The target is an antitoxin Xre/MbcA/ParS-like toxin-binding domain-containing protein from Marinobacter.

Target sequence: MSQAKRWVTGVTDVNEEEVVAELREQVYREVVALWEGDKANADRWLSSPIRALGDRTPISMMETKPELQKIRSLIDKWQRGAVS

Starting nanobody, numbered sequentially rather than by an antibody scheme: QVQLQESGGGLVQAGGSLRLSCAASERTLSSYAIGWFRQGPGKEREFAAAISSNLGFTYYADSVKGRFTISRDNDKNTVYLQMNSLKPDDTAVYYCAAVEWLPRGLRFLPESFDYWGQGTQVTVSS

Here is the predicted structure of the unmutated complex.
């Protein structure tokens, strides 16, 4: 098989934009689950300034991976406290 | 049951613009993610654009990114697809579709959407 006559480009990895988009939708599902499936209340929380997030709205923090992970960490802390 | 109706299709010259509308019978379209799909002559139905439910985040197929813009007007219970810089390859029947949750992995396949409109024809002449 002659390599000199053909150039095969390897498969590129999923780009960062797609990874962030997938994480964003996953975090949204987790927020809604925290509100027991109540999208209206989940959305209200997402649109409200949150002291634990420096008075930013969670929705304004859903553009990058570090921001999304911070929201997820906050949810995890609440769920651990709610179990007690 | 969500009933969807597309409008705004027509004949346009290459380089032109059209705005499609997707209106719903239910007042709570904001609870659904909305996708636009298209089916060209002899082709499979393919994803063009989607908008999440209340978050308002948008997703585009590579073939339309930068030319198409999806938007939502919750007061009018309507989603729009603004199509600019149209090419003959954009000729298709355009369908809007609704689903409660965007598919995991964001693989926008027709079977991932639950409710469909009847379609509106867009024809782009060279």
């Amino acid at each position: 098989m002659s390599q000199a006559k053909r150039w095969v480009t390897g498969v590129t990895d999923v780009n960062e934009e797609e990874v962030v988009a997938e994480l964003r939708e996953q975090v949204y599902r987790e927020v809604v689950a925290l509100w027991e499936g109540d999208k209206a209340n989940a959305d209200r929380w997402l649109s409200s300034p949150i002291r634990a997030l420096g008075d930013r709205t969670p929705i304004s923090m859903m553009e990058t991976k570090p921001e999304l992970q911070k929201i997820r960490s906050l949810i995890d802390k609440w769920q651990r406290g709610a179990v007690s | 049951q969500v009933q969807l109706q597309e409008s705004g299709g027509g004949l346009v010259q290459a380089g032109g613009s059209l705005r499609l509308s997707c209106a719903a019978s239910e007042r709570t379209l904001s609870s659904y993610a909305i996708g636009w799909f298209r089916q060209g002559p002899g082709k499979e139905r393919e994803f063009a654009a989607a908008i999440s439910s209340n978050l308002g985040f948008t997703y585009y197929a590579d073939s339309v990114k930068g030319r198409f813009t999806i938007s939502r007007d919750n007061d009018k219970n309507t989603v729009y697809l603004q199509m600019n810089s149209l090419k003959p390859d954009d000729t298709a029947v355009y369908y809007c579709a609704a689903v409660e949750w965007l598919p995991r992995g964001l693989r926008f396949l027709p079977e991932s959407f639950d409710y469909w409109g009847q379609g509106t024809q867009v024809t782009v002449s060279s």

All structures and effects on binding described here are computed predictions, not measurements.

The binder's L106, in CDR3, rests against A21 and E22 on a target helix. Is L106F likely to strengthen binding? No, it is predicted to weaken it. The variant has no dependable bound position, perhaps because a rigid ring fits this spot less easily than leucine. The starting design remains the template, the best design so far and the basis for the next substitution.

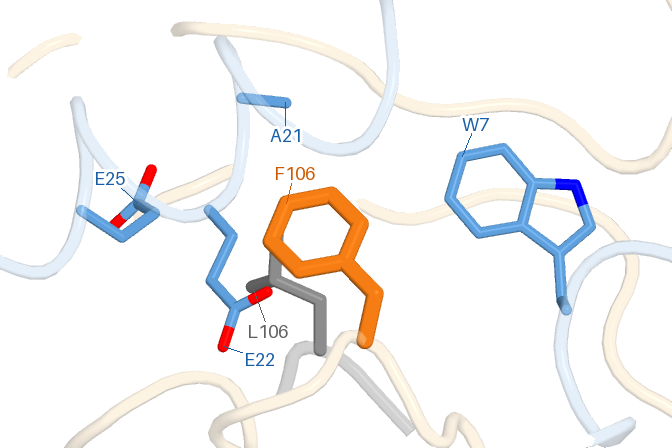
L106F beside target W7, A21, E22 and E25, with the old side chain in gray, the new one in orange and target residues in blue. The close-ups each come from a single predicted structure, whose polar contacts are dashed; a bond that most other predictions lack is treated as absent in the text.

The binder's F57, in CDR2, touches target R24 and M62. True or false: F57W makes the nanobody a weaker binder. False, it is predicted to become a stronger one, and this design becomes the template. W57 keeps those partners and also reaches target Y28 and I59, so the larger ring probably covers more of a largely hydrophobic patch. Nearby, binder L55 trades target M62 for D43 and L46, while binder Y59 and L102 lose some packing.

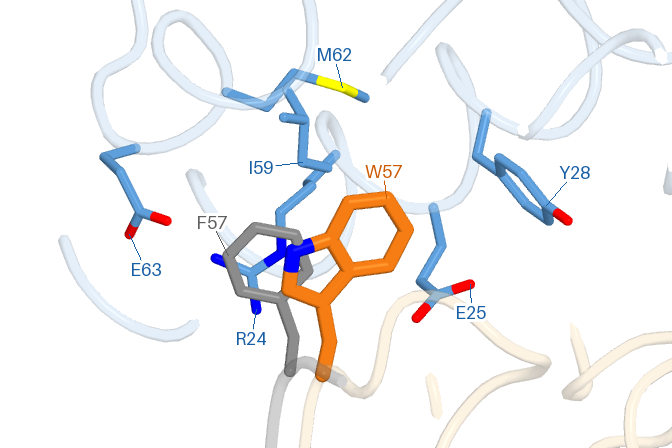
F57W with target R24, E25, Y28, I59, M62 and E63.

The binder's S53, in CDR2, hydrogen-bonds to target Y28. Is it true that S53F would leave binding unaffected? No, predicted binding drops sharply, and the template stands. The nanobody can no longer be placed reliably. Phenylalanine cannot make serine's side-chain hydrogen bond and is probably too bulky here.

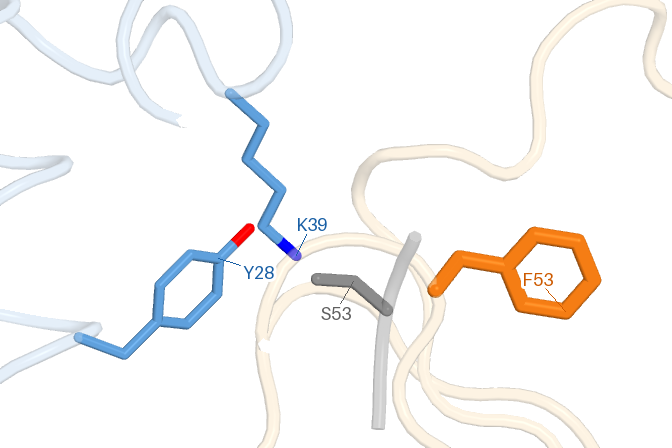
S53F, laid onto the template's pose, with target Y28 and K39.

The binder's W101, in CDR3, lies against target Y28, R29, V32 and K39. Would W101E make the binder better? Probably not; it looks far worse and is dropped. No convincing complex emerges. Although arginine and lysine are positively charged, their long stems are nonpolar, and a broad ring likely suits them and their neighbours better than a small acid does.

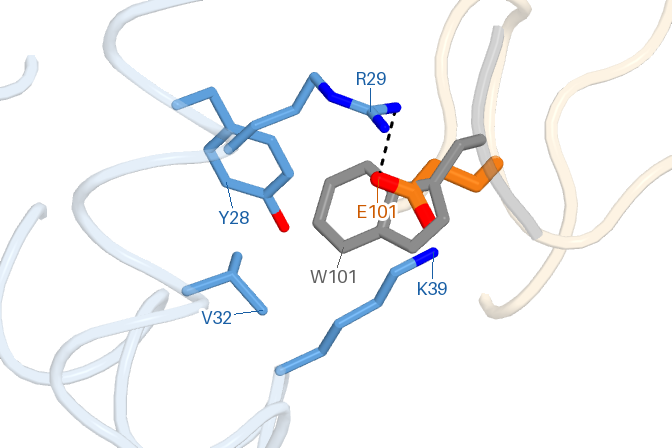
W101E with target Y28, R29, V32 and K39.

In CDR2, binder S53 hydrogen-bonds to target Y28, and binder L55 contacts target Y28, D43, L46 and I59. Are S53K and L55Q together likely to strengthen binding? No, they probably weaken it greatly, and neither is kept. The binding position becomes uncertain. Lysine may crowd position 53, and glutamine may be too polar for target L46 and I59, but their effects cannot be separated.

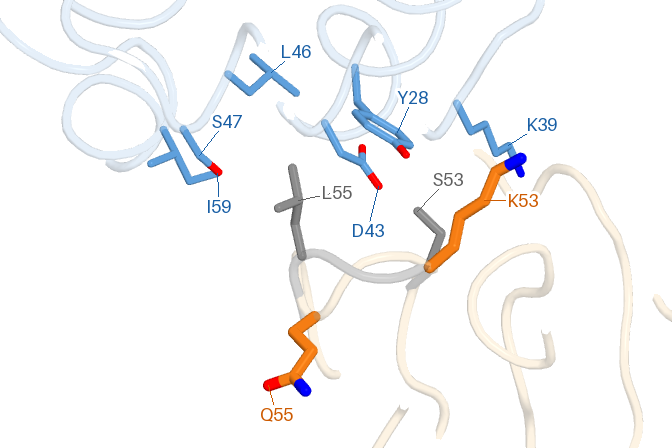
L55Q and S53K, laid onto the template's pose, with target Y28, K39, D43, L46, S47 and I59.

Binder W57 covers target R24, Y28, I59 and M62, binder W101 covers target Y28, R29, V32 and K39, and binder R104 sits near the like-charged target R29. True or false: combining W57F, W101E and R104E makes a weaker binder. True, it is predicted to be much weaker, so the template is unchanged. The design finds no reliable fit. Each tryptophan replacement is the less favorable choice when compared alone, so together they could hide whatever R104E does.

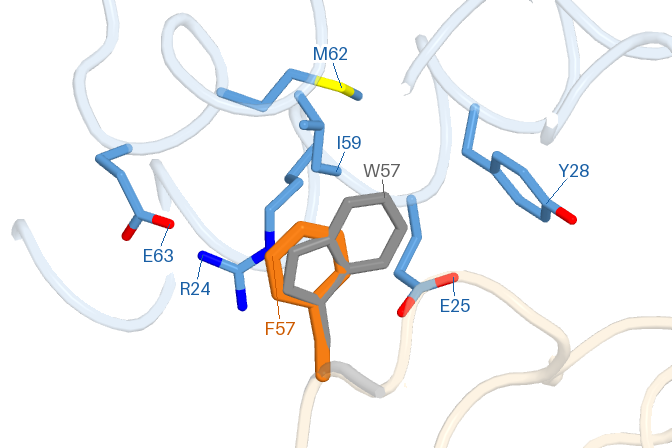
W57F, laid onto the template's pose, with target R24, E25, Y28, I59, M62 and E63.

Binder L55 touches target Y28, D43, L46 and I59, while binder E100, in CDR3, has a backbone hydrogen bond with target K39. Is it true that L55F with E100D would leave binding unaffected? No, binding is expected to rise, and both enter the template. Each new residue keeps its predecessor's partners, and binder S53 now nestles against target Y28. Phenylalanine may fill its site more snugly, but neither substitution can be credited alone.

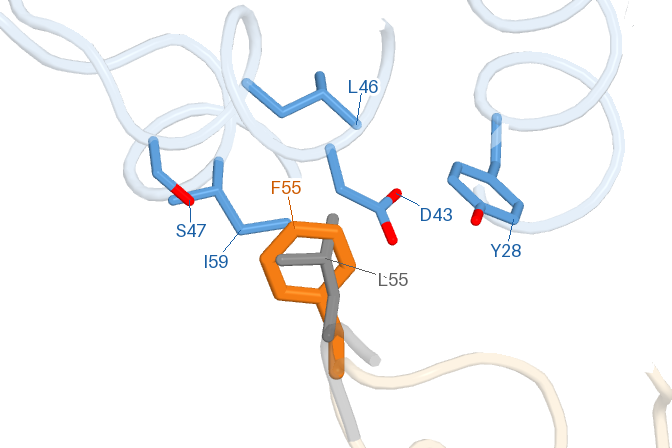
L55F with target Y28, D43, L46, S47 and I59.

Binder W57 now spans target R24, E25, Y28, I59 and M62, and binder W101 still meets target Y28, R29, V32 and K39. Would W57D with W101Y make the binder better? Probably not; it looks far worse, and the template stays. The predicted complex is unreliable. Aspartate brings charge to a largely nonpolar patch and tyrosine offers a smaller ring, though this pair cannot show whether tyrosine alone would be tolerated.

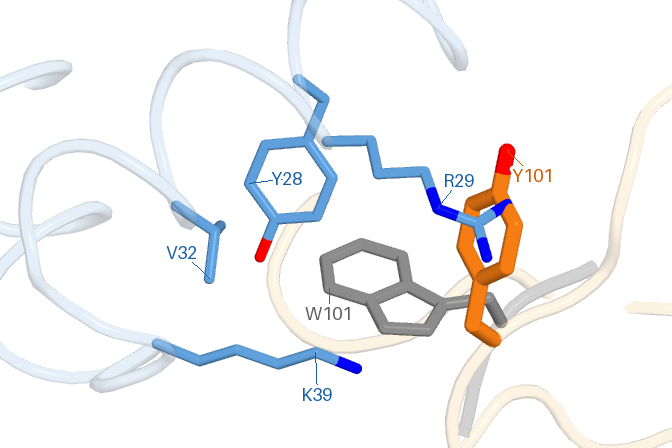
W101Y, laid onto the template's pose, with target Y28, R29, V32, and K39.

With binder W57 still lying across target R24, E25, Y28, I59 and M62, is W57Q alone likely to strengthen binding? No, it probably weakens it severely and is discarded. The nanobody again lacks a trustworthy placement. Even an uncharged polar residue seems a poor replacement, suggesting that the site rewards a broad nonpolar face, best supplied by tryptophan among the residues tried.

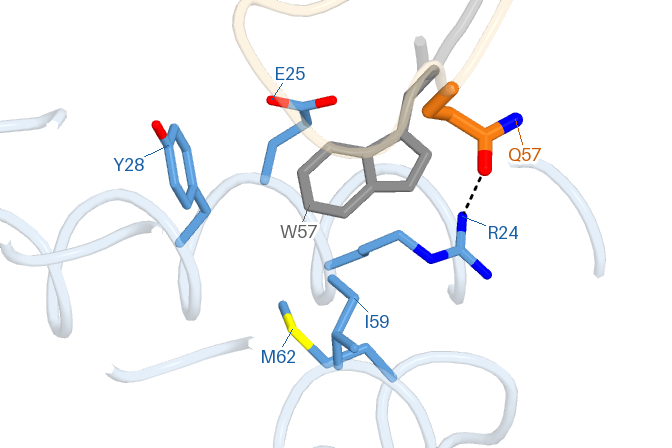
W57Q with target R24, E25, Y28, I59 and M62.

In the template carrying F55 and D100, binder W101 contacts target Y28, R29, V32 and K39. True or false: W101E makes this version a weaker binder. True, predicted binding is far weaker, and W101 stays. This time a complex is modelled, with E101 touching target R29 and forming a salt bridge to it. The ring's other contacts vanish, however, and packing shifts elsewhere. The charge pair apparently cannot repay the lost surface.

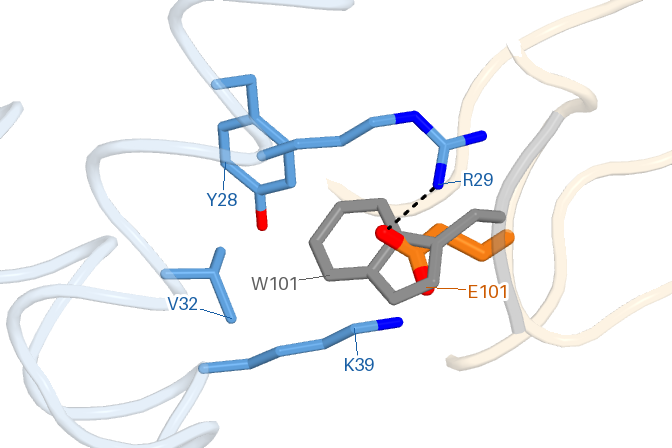
W101E with target Y28, R29, V32 and K39.

The binder's L102, in CDR3, only grazes target E25 and R29. Is it true that L102I would leave binding unaffected? No, predicted binding rises, and this design becomes the template. I102 settles against target E25. Binder N54 gains contact with target D43 and binder L106 with target E18, while binder S53 eases off target Y28. Isoleucine branches closer to the backbone, which may seat the loop better.

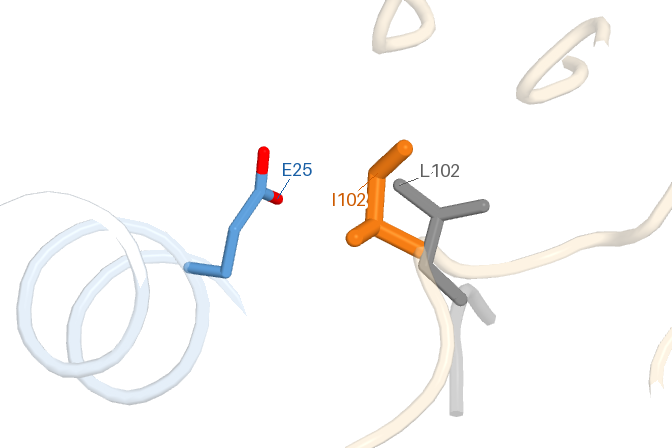
L102I with target E25.

The binder's S31, in CDR1, makes a backbone hydrogen bond with target K39. Would S31Q make the binder better? Probably not; it looks unchanged, and the template keeps serine. Q31 makes the same bond, which likely depends little on the side chain.

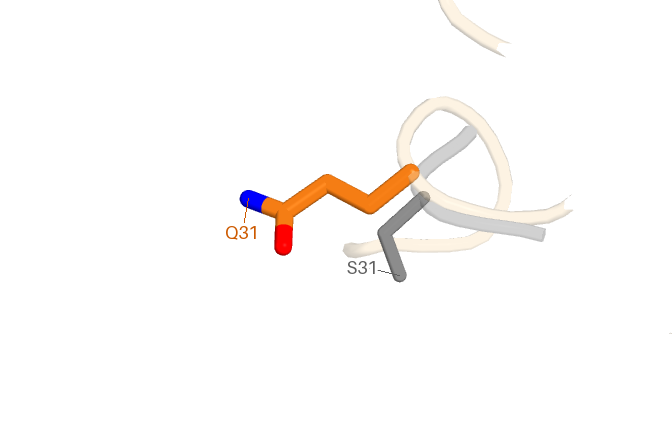
S31Q, with no target residue close enough to be drawn.

Binder Y59, in CDR2, touches and hydrogen-bonds to target E25, binder D100 has a backbone bond with target K39, and binder W101 covers target Y28, R29, V32 and K39. Are Y59R, D100Y and W101R together likely to strengthen binding? No, they probably weaken it greatly, and none is retained. No credible binding arrangement is found. Replacing the ring with a positive charge beside target R29 and K39 is a plausible cause, though the other substitutions may contribute.

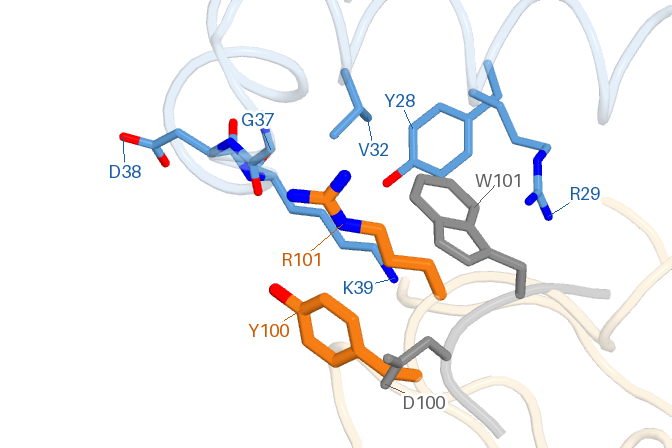
W101R and D100Y, laid onto the template's pose, with target Y28, R29, V32, G37, D38 and K39.

Binder F55 contacts target Y28, D43, L46 and I59, and binder R104 presses against target R29 despite their matching charges. True or false: F55V with R104L makes a weaker binder. False; predicted binding barely shifts, and the template holds. V55 reaches only target Y28 and I59, binder N54 leaves target D43, and L104 touches target R29 without repulsion. Lost packing and relieved repulsion may cancel, or both may matter little.

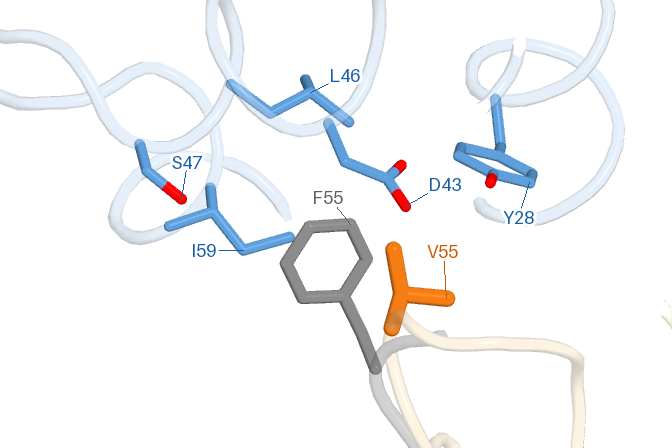
F55V with target Y28, D43, L46, S47 and I59.

Binder S31 has its backbone bond with target K39, binder S53 just brushes target Y28 and K39, and binder R104 still adjoins target R29. Is it true that S31Q, S53G and R104E together would leave binding unaffected? No, binding is predicted to rise, and all three join the template. Q31 keeps the backbone bond, G53 makes no lasting contact, binder N54 leaves target D43, and E104 forms a salt bridge with target R29. Turning repulsion into attraction is an appealing explanation, and S31Q alone looks neutral, but S53G could share the credit.

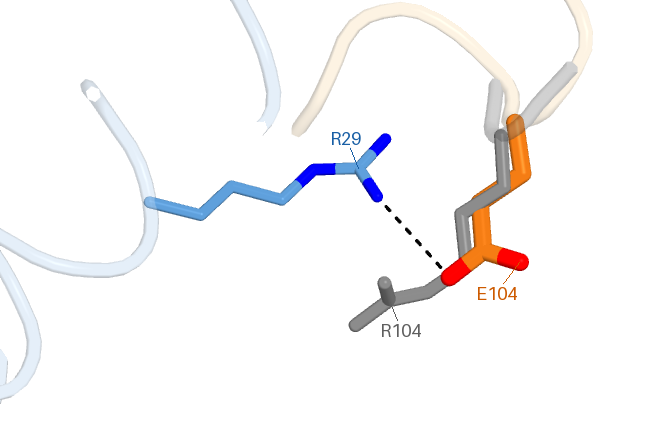
R104E with target R29.

The binder's P103, in CDR3, has no consistent contact with the target. Would P103K make the binder better? Probably not; it looks far worse and is set aside. K103 makes no lasting contact either, yet the nanobody shifts. Binder G53 and N54 find new partners, while binder Q31 loses its bond to target K39 and binder W57 and Y59 lose packing against target E25. Proline's rigidity may help hold the loop in shape.

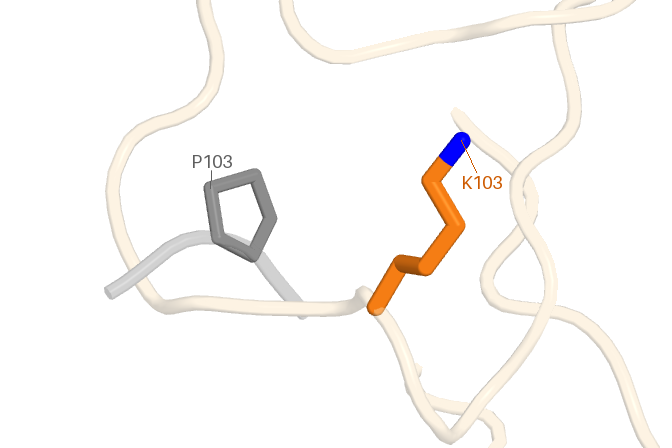
P103K, with the template laid onto the new pose and no target residue close enough to be drawn.

The best design carries S31Q, S53G, L55F, F57W, E100D, L102I and R104E. It is predicted to bind far better than the starting nanobody, with a confidently modelled interface.

Final sequence: QVQLQESGGGLVQAGGSLRLSCAASERTLSQYAIGWFRQGPGKEREFAAAISGNFGWTYYADSVKGRFTISRDNDKNTVYLQMNSLKPDDTAVYYCAAVDWIPEGLRFLPESFDYWGQGTQVTVSS

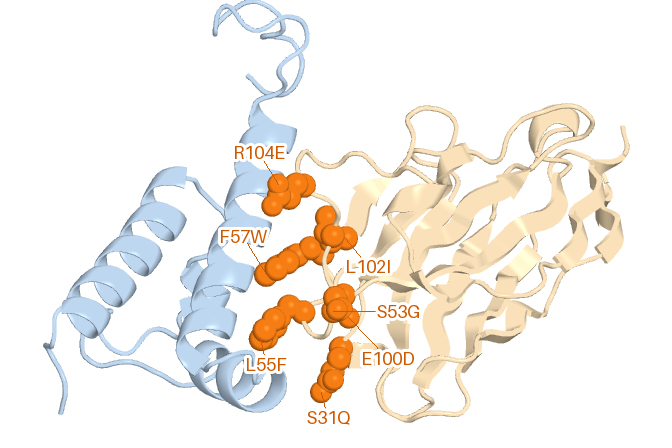
The final complex, with the target in pale blue, the binder in pale orange and side chains that differ from the start as orange spheres.

Against this target, the predictions favor broad nonpolar surfaces around its Y28. Binder W57 extends toward target R24, I59 and M62, and binder W101 covers target R29, V32 and K39. Binder position 55 appears to suit a hydrophobic residue facing target L46 and I59, with some latitude in size. Binder Y59 and I102 meet target E25, binder L106 meets target E18 and E22, and an acid at binder position 104 can pair with target R29. Binder positions 31, 100 and 105 contribute backbone hydrogen bonds, as does 102.

The predictions also favor a small residue at binder position 53 and proline at 103. They argue against phenylalanine at 53 or 106, lysine at 103, and trading either interface tryptophan for a polar or charged side chain, even one that gains a salt bridge.